Substitutions in a nanobody modelled against an RHS repeat protein

A tyrosine in a loop of the target lay among side chains from all three CDRs of the starting binder, a 115-residue nanobody. The target was an RHS repeat protein from Pseudomonadota, possibly a single domain of it. All structures and outcomes here were computed, not measured, and reflect a model's assessment of the interface.

Target sequence: MDDKYSYDDYYLSYSGARLPLNMVNRLTAEDIHNRNTFFGVNRDEDGRIVLIHKRVYGAIELSHSYSYDAAGRLAGAEIIGADEDGRRLEFGSDGSIISDEEFEPDG

Starting nanobody sequence: QVQLQESGGGLVQPGGSLRLSCAASGSISSSSDVGWYRQPPGKQREWVATILSDGITSYADSVKGRFAISRDNAKNTVYLQMNDLKPEDTAVYYCNAFLSLRESWGQGTQVTVSS

Computed backbone of the complex, before any changes:
């Protein structure tokens, strides 16, 4: 419920070992009222995922933020996990990782 | 560092069963989401199943009703129970914990379904 976030789409889970995550098992907004865990997703105007939150009992346990270059290719990702470990990635135009930094999200 | 070790593969006849194990060391804990994947001969790796940290499971359509993913948090291990195996299930099976984006693949465990 709740809080300062509004999502475009909701999902039960995800698949894939690469970014952006492949979200699976779409849920309706009504479905999430009775669930402890769901994924909320926001998209840009071209339909690309820019934000994924894993919500667990109202808390955000995983956050992905994505950015894209002018050609629509994934250019960056910022991931914050349940232990508030942060990873910041930059991608080359061929999809290779060109920067991979750990950081501590701001308190 | 997270290390994942798959085991339990083998040669089995069609209709048979196997249980695969994914044991983790280090910081991969009961709070991790874990997925099973497989790579059939000459094909790309494909998703099989995911178990979330709270136990919610999801499956690829090709294995629904035949495979079951589970976790034993006390042993820091995730299992894939594979029933009613078919020749098309022949593949190297991998587990992966997608915690902090470390795409770390183990060596996998070979499953061969052949008469």

Residues were numbered sequentially along each chain, not by an antibody scheme. The tyrosine, target Tyr14, was hydrogen-bonded through its side chain to binder Asp33 and through its backbone to binder Thr50, and binder Leu52 and Phe98 rested against it. Asp33 also formed a salt bridge with target Lys54. Each design was made from the best so far, called the working design, and compared with it.

Design 1. Thr50Leu/Ser58Asn/Leu99Gly changed CDR2 and CDR3. Thr50 had bonded to the backbone of target Tyr14 and Ser58 to target Asn25, while Leu99 had grazed target Leu62. The design scored below the starting nanobody, which was retained. In a shifted pose, Asn58 bonded to target Ser13 and the Tyr14 backbone, but Leu50, lacking a hydroxyl, only packed on Tyr14. Binder Tyr37 and Asp54 also lost hydrogen bonds, and these losses may have outweighed the gains.

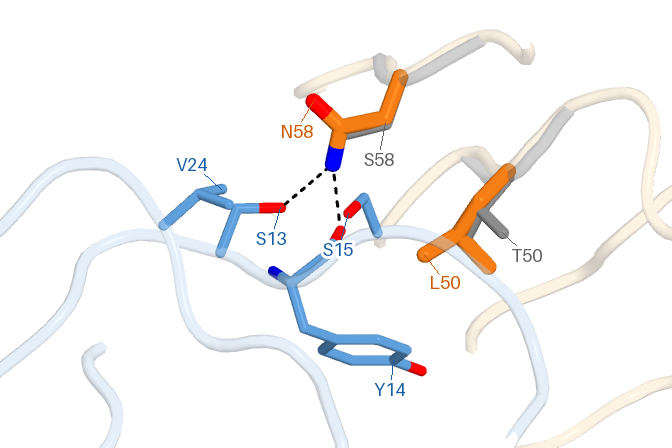
Ser58Asn and Thr50Leu near target Ser13, Tyr14, Ser15 and Val24, with the old binder laid onto the new pose (old side chains gray, new ones orange, target residues blue). Each close-up shows one of several predicted models, with close polar atoms joined by dashes; the description keeps to bonds found in a majority of the models.

Design 2. Leu99Gly/Ser100Gly removed adjacent CDR3 side chains, of which Leu99 had brushed target Leu62 and Ser100 had made no steady contact. The pair was predicted to strengthen binding, and this became the working design. The glycines hardly touched the target, but neighbouring Leu101 gained packing on target Ile80, Asp85 and Gly86. Glycine allows backbone angles that other residues disfavor, which may have let the loop settle closer.

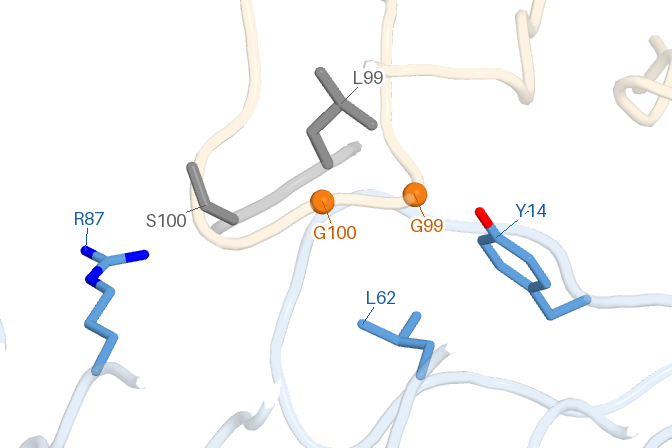
Leu99Gly and Ser100Gly with target Tyr14, Leu62 and Arg87.

Design 3. Thr50Leu/Ser58Asn again replaced the CDR2 residues bonded to the target's Tyr14 backbone and Asn25. It scored far below the working design. Leu50 packed on Tyr14, and Asn58 engaged target Ser13, Tyr14 and Ser15, but both original hydrogen bonds were gone and binder Leu101 lost its packing on target Arg87. The contacts did not readily explain so large a drop.

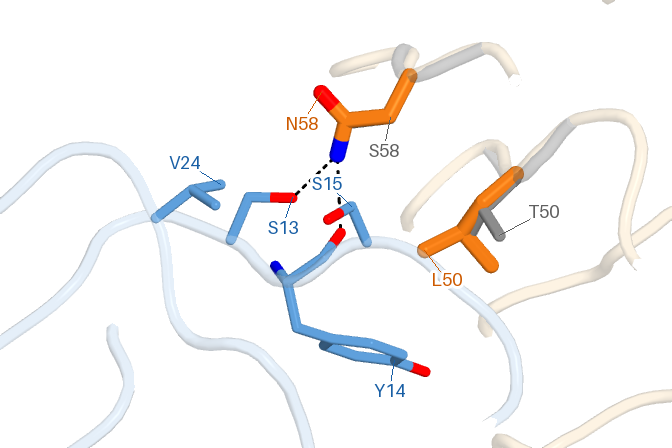
Ser58Asn and Thr50Leu beside target Ser13, Tyr14, Ser15 and Val24, with the old binder laid onto the new pose.

Design 4. Thr50Leu/Asp54Ser altered CDR2 residues that had hydrogen-bonded to the target's Tyr14 backbone and Thr37, respectively. Binding was predicted to weaken greatly. Both new residues merely packed against those partners. Binder Tyr37 lost its bond to target Gly16, binder Phe98 left Tyr14, and binder Glu103 came near the like-charged target Asp100. The combined loss of polar contacts was a plausible cause.

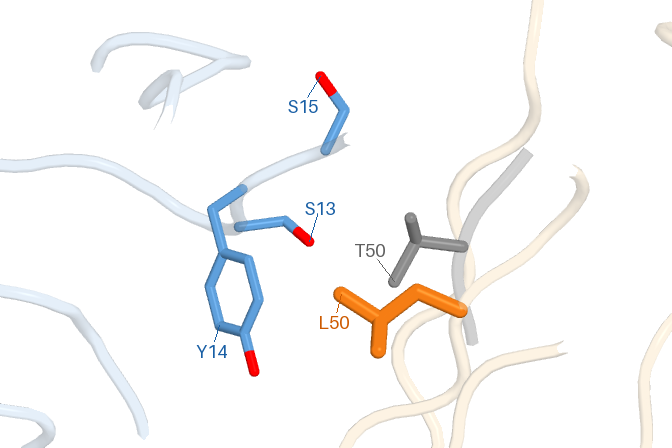
Thr50Leu with target Ser13, Tyr14 and Ser15.

Design 5. Ser32Asp/Ser58Arg introduced charges at a CDR1 serine with no steady contact and at the CDR2 serine bonded to target Asn25. The result scored far below the working design. No reliable pose emerged, so new contacts could not be assigned. Arginine may have been too long for the space beside the target loop, although Asp32 could equally have been responsible.

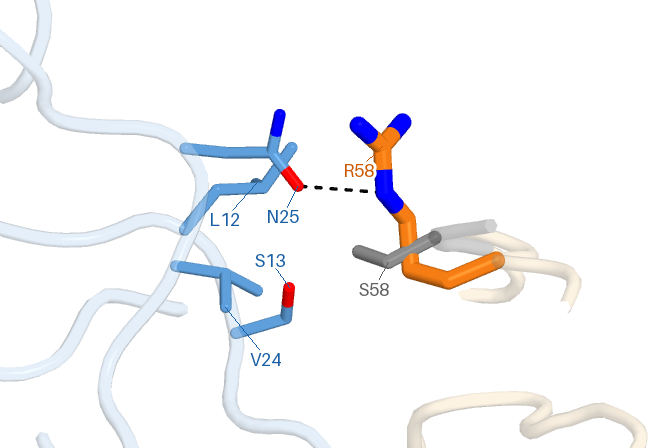
Ser58Arg with target Leu12, Ser13, Val24 and Asn25.

Design 6. Gly100Val/Arg102Gly lay in CDR3. Gly100 had skimmed target Leu62 and Ile79, while Arg102 had formed salt bridges with target Asp100 and Glu102, despite lying near the positive target Arg87. A large weakening of binding was predicted. The model could not place the binder with confidence. Branched valine may have restricted the loop, and glycine could not supply the salt bridges, but these effects were not separated.

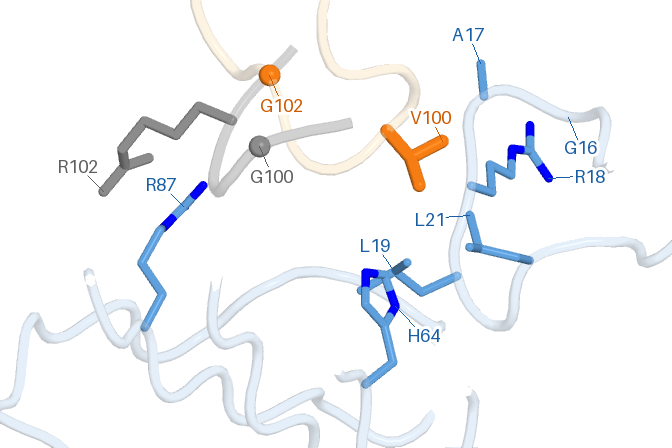
Arg102Gly and Gly100Val with target Gly16 to Leu19, Leu21, His64 and Arg87.

Design 7. Ser58Asp/Leu101Ile replaced the CDR2 partner of target Asn25 and the CDR3 leucine lying across target Ile79, Ile80 and Asp85 to Arg87. This design scored below the working design. Asp58 bonded to both Asn25 and target Ser13, and Ile101 kept the leucine's contacts while reaching target Glu102. The contacts therefore did not explain the decline.

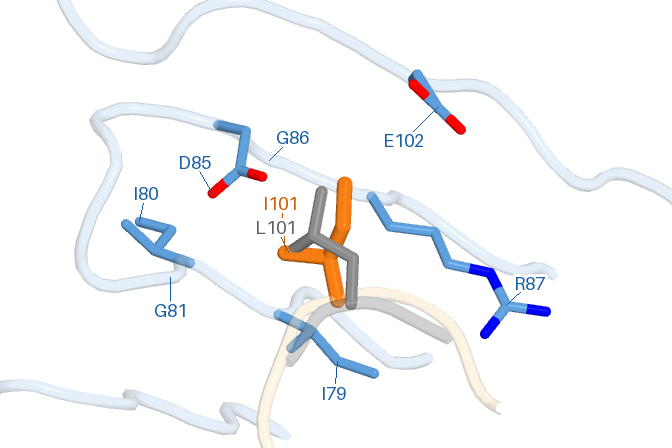
Leu101Ile with target Ile79 to Gly81, Asp85 to Arg87 and Glu102.

Design 8. Asp54Glu/Glu103Met lengthened the CDR2 acid that had bonded to target Thr37 and removed the charge from a CDR3 residue resting on target Ala17. The substitutions were predicted to strengthen binding and were carried forward. Glu54 packed on target Thr37 and Val56 and reached target Lys54 to form a salt bridge, though it also approached the like-charged target Glu61. Met103 packed on target Ala17 and Arg18. Either the ion pair or the added packing could have helped.

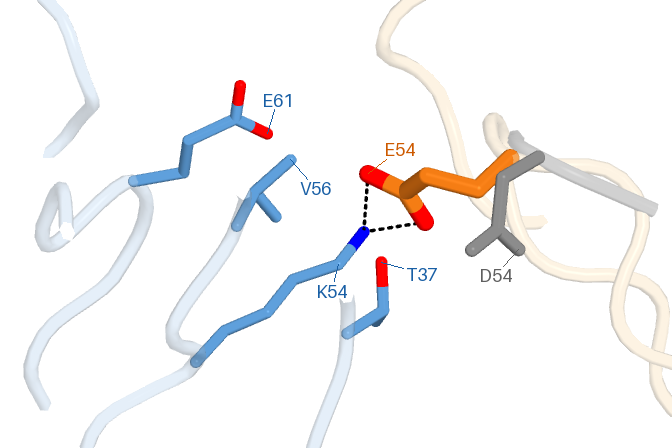
Asp54Glu with target Thr37, Lys54, Val56 and Glu61.

Design 9. Thr50Leu/Glu54Ser/Ser58Asn changed the CDR2 residues that had engaged the target's Tyr14 backbone, Lys54 and Asn25, respectively. It scored about level with the working design, which was kept. The pose shifted, with Leu50 packing on Tyr14, Ser54 on target Thr37, and Asn58 bonding to the Tyr14 backbone. Losing the salt bridge may have been offset by relief from target Glu61 and by new packing, including binder Trp47 on target Gly16. Leu50 was thus tolerated in this setting.

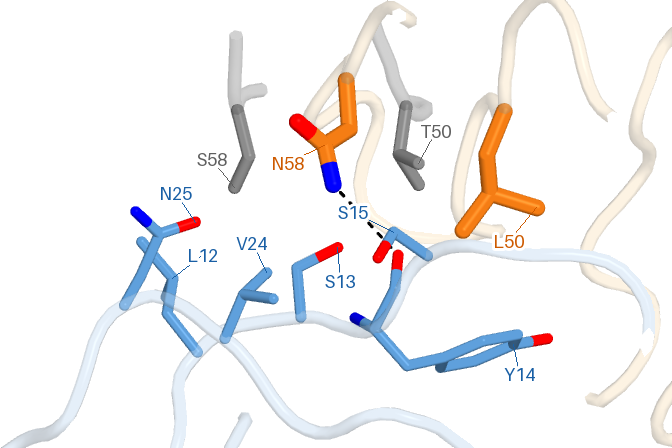
Ser58Asn and Thr50Leu with target Leu12 to Ser15, Val24 and Asn25.

Design 10. Glu54Ser/Ser58Asn/Phe98Ala replaced the CDR2 partners of target Lys54 and Asn25, along with the CDR3 ring stacked against target Tyr14. It scored above the working design and took its place. In a shifted pose, Ser54 packed on target Thr37, and Asn58 bonded to target Ser13 and the Tyr14 backbone while packing on Ser15. Ala98 scarcely reached Tyr14 and binder Thr50 lost its bond there, but framework Trp47 gained target Gly16 and Ala17. Removing the ring may have allowed a better seating, although the comparison with design 9 also involved position 50.

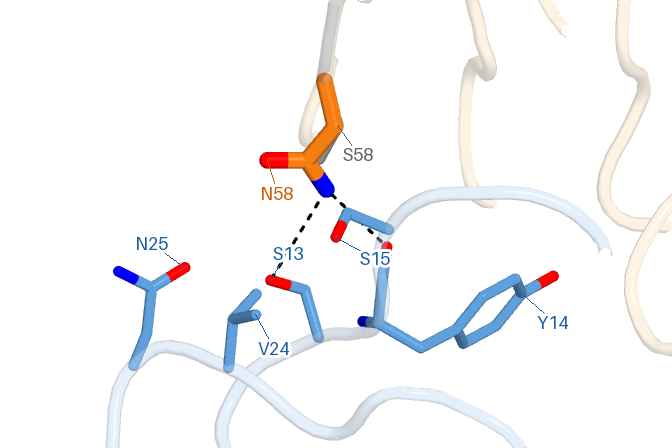
Ser58Asn with target Ser13 to Ser15, Val24 and Asn25, the old binder laid onto the new pose.

Design 11. Leu52Met/Ile56Val exchanged hydrophobic residues in CDR2, where Leu52 had packed on target Ser13, Tyr14 and Phe39, and Ile56 on target Leu12. Predicted binding was essentially unchanged, and the substitutions were not adopted. Both new side chains kept the same partners, suggesting that these positions accepted some variation in nonpolar shape.

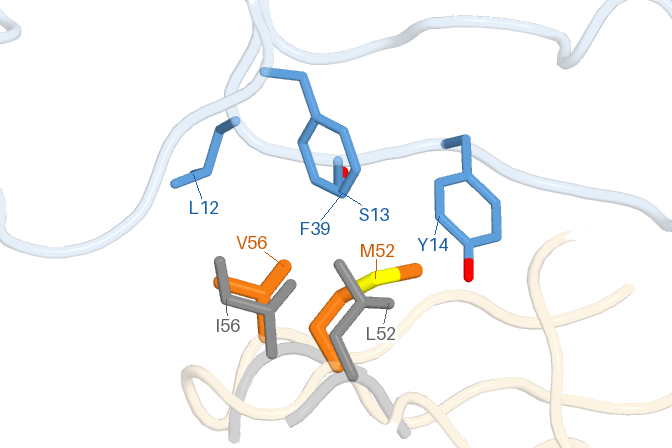
Leu52Met and Ile56Val with target Leu12, Ser13, Tyr14 and Phe39.

Design 12. Gly99Ile/Leu101Arg altered CDR3. In the working design, the Gly99 backbone bonded to target Tyr14 and His64, and Leu101 packed on target Ile79 and Gly81. The pair was predicted to weaken binding severely. No dependable pose was found. Isoleucine may have crowded the close backbone approach, or arginine may have suited the nonpolar patch poorly.

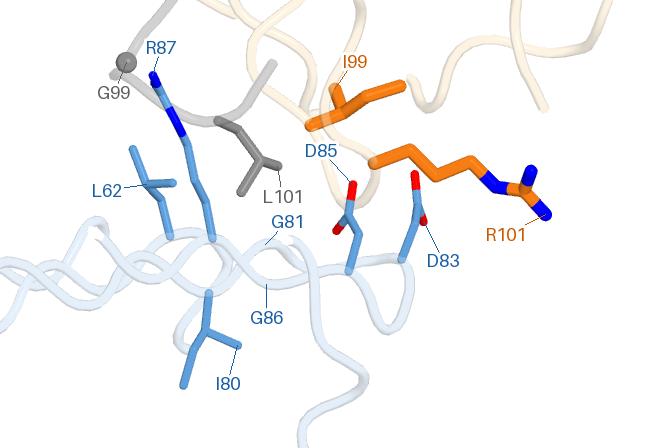
Leu101Arg and Gly99Ile with target Leu62, Ile80, Gly81, Asp83 and Asp85 to Arg87, the variant laid onto the earlier pose.

Design 13. Ala98Leu/Met103Glu enlarged a CDR3 residue at the edge of target Tyr14 and restored the acid at position 103, where methionine by then made no steady contact. The design scored far below the working design. Leu98 still only grazed Tyr14, Glu103 found no lasting partner, and binder Arg102 gained a salt bridge with target Glu102. The contacts left the drop unexplained, though an effect on loop shape or charge was possible.

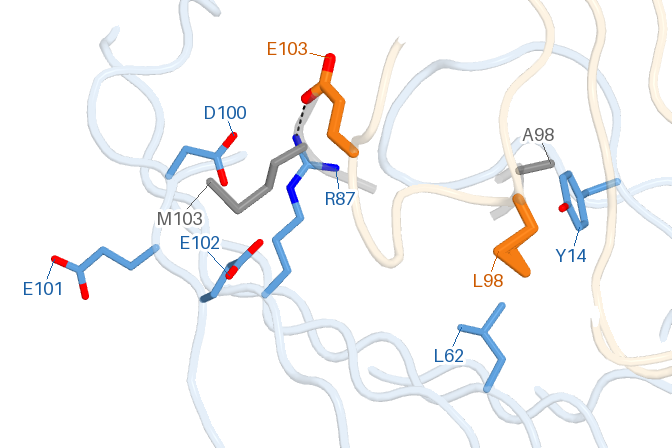
Ala98Leu and Met103Glu with target Tyr14, Leu62, Arg87 and Asp100 to Glu102.

Design 14. Leu52Val/Gly99Tyr shortened the CDR2 residue packed on target Ser13, Tyr14 and Phe39, and added a ring where the CDR3 backbone had bonded to target Tyr14 and His64. Much weaker binding was predicted. Tyr99 packed on target Tyr14, Ala17, Leu19 and Leu21 and bonded to the backbone of Ala17 and Arg18. However, the glycine's bonds disappeared and Val52 no longer reached Tyr14, so the new contacts apparently did not make up for those displaced.

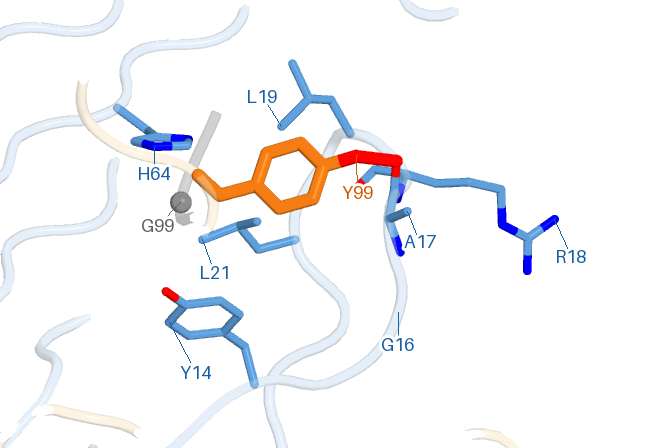
Gly99Tyr with target Tyr14, Gly16 to Leu19, Leu21 and His64.

Design 15. Ser53Ala/Met103Leu removed a CDR2 hydroxyl bonded to target Lys54 and exchanged a CDR3 residue with no steady contact. It scored below the working design. Ala53 only brushed the lysine, binder Ser54 lost its packing on target Thr37, and Leu103 remained without a partner. The missing hydrogen bond was the likelier cause, though it was not tested alone.

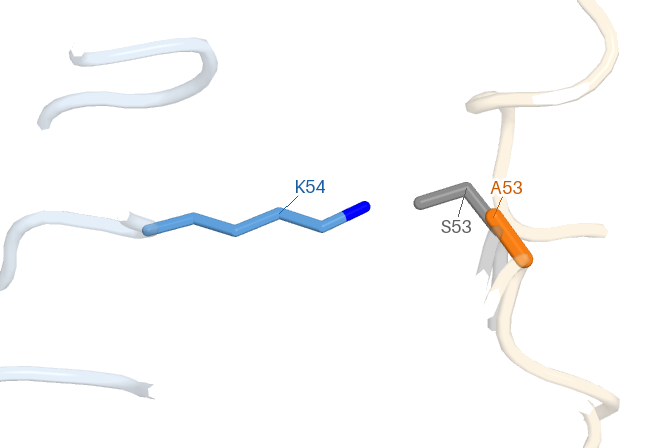
Ser53Ala with target Lys54.

Design 16. Gly99Arg/Gly100Arg/Met103Glu placed charges along CDR3. The Gly99 backbone had bonded to target Tyr14 and His64 and that of Gly100 to target Arg87, while Met103 had no steady partner. The substitutions were predicted to weaken binding sharply. The pose was too uncertain to interpret, but long arginines may have fitted poorly where the backbone had lain so close, especially near the positive Arg87.

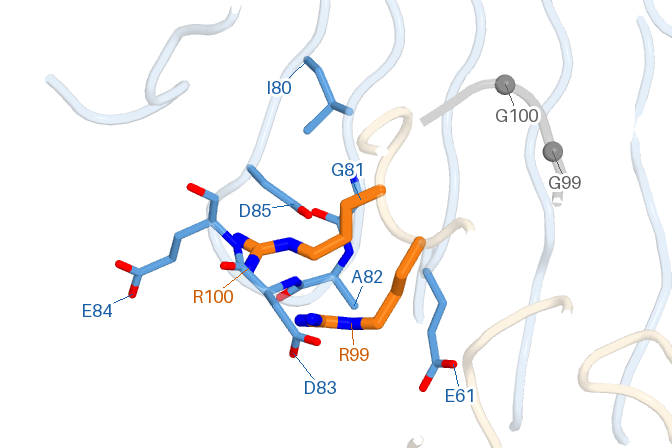
Gly99Arg and Gly100Arg with target Glu61 and Ile80 to Asp85, the variant laid onto the earlier pose.

Design 17. Asn58Leu/Ala98Ser/Gly99Asp replaced the CDR2 amide bonded to target Ser13 and the Tyr14 backbone, the CDR3 alanine grazing Tyr14, and the glycine bonded to target Tyr14 and His64. This combination scored far below the working design. It yielded no trustworthy pose. Leucine could not reproduce the amide's hydrogen bonds, and aspartate may have disturbed the CDR3 backbone, but neither effect was isolated.

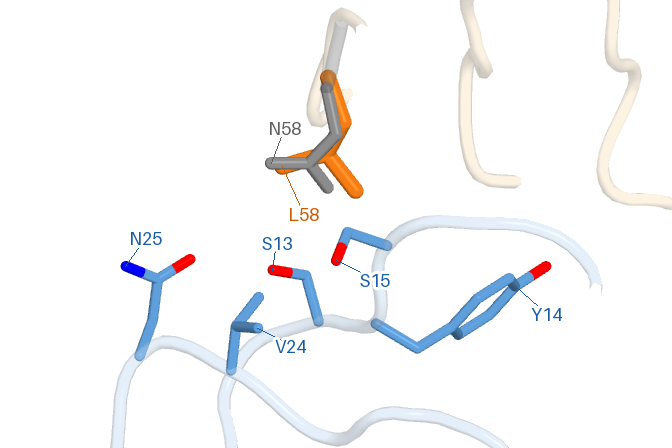
Asn58Leu with target Ser13 to Ser15, Val24 and Asn25, the variant laid onto the earlier pose.

Design 10 was the best overall. It differed from the starting nanobody by Asp54Ser/Ser58Asn/Phe98Ala/Leu99Gly/Ser100Gly/Glu103Met, scored far above it, and had a confidently predicted interface.

Final nanobody sequence: QVQLQESGGGLVQPGGSLRLSCAASGSISSSSDVGWYRQPPGKQREWVATILSSGITNYADSVKGRFAISRDNAKNTVYLQMNDLKPEDTAVYYCNAAGGLRMSWGQGTQVTVSS

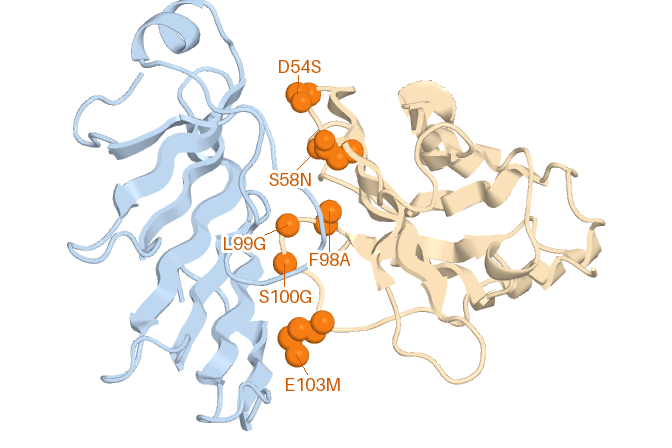
The final complex, with the target pale blue, the binder pale orange and side chains differing from the start as orange spheres.

The predictions favored a binder that surrounded target Tyr14 and its loop with both polar and nonpolar groups. Binder Asp33 linked Tyr14 to target Lys54, and Trp47 covered target Ser15 to Ala17, though neither was varied. In CDR2, the favored residues were leucine or methionine at 52 against target Tyr14 and Phe39, isoleucine or valine at 56 against target Leu12, and serine at 53 for target Lys54. In the final pose, asparagine at 58 bonded to the target loop and serine sufficed at 54.

In CDR3, the predictions favored alanine at 98 and glycines at 99 and 100, whose backbone reached target Tyr14, His64 and Arg87, followed by leucine at 101 against target Ile79. Methionine at 103 was retained without a clear contact role. Changes to avoid included adding bulk or charge at 98 to 100 in the final arrangement, placing arginine or leucine at 58, and removing the hydroxyl at 53, while leucine at 50 never featured in an improvement. Because every design combined substitutions, these preferences remained inferences about individual positions.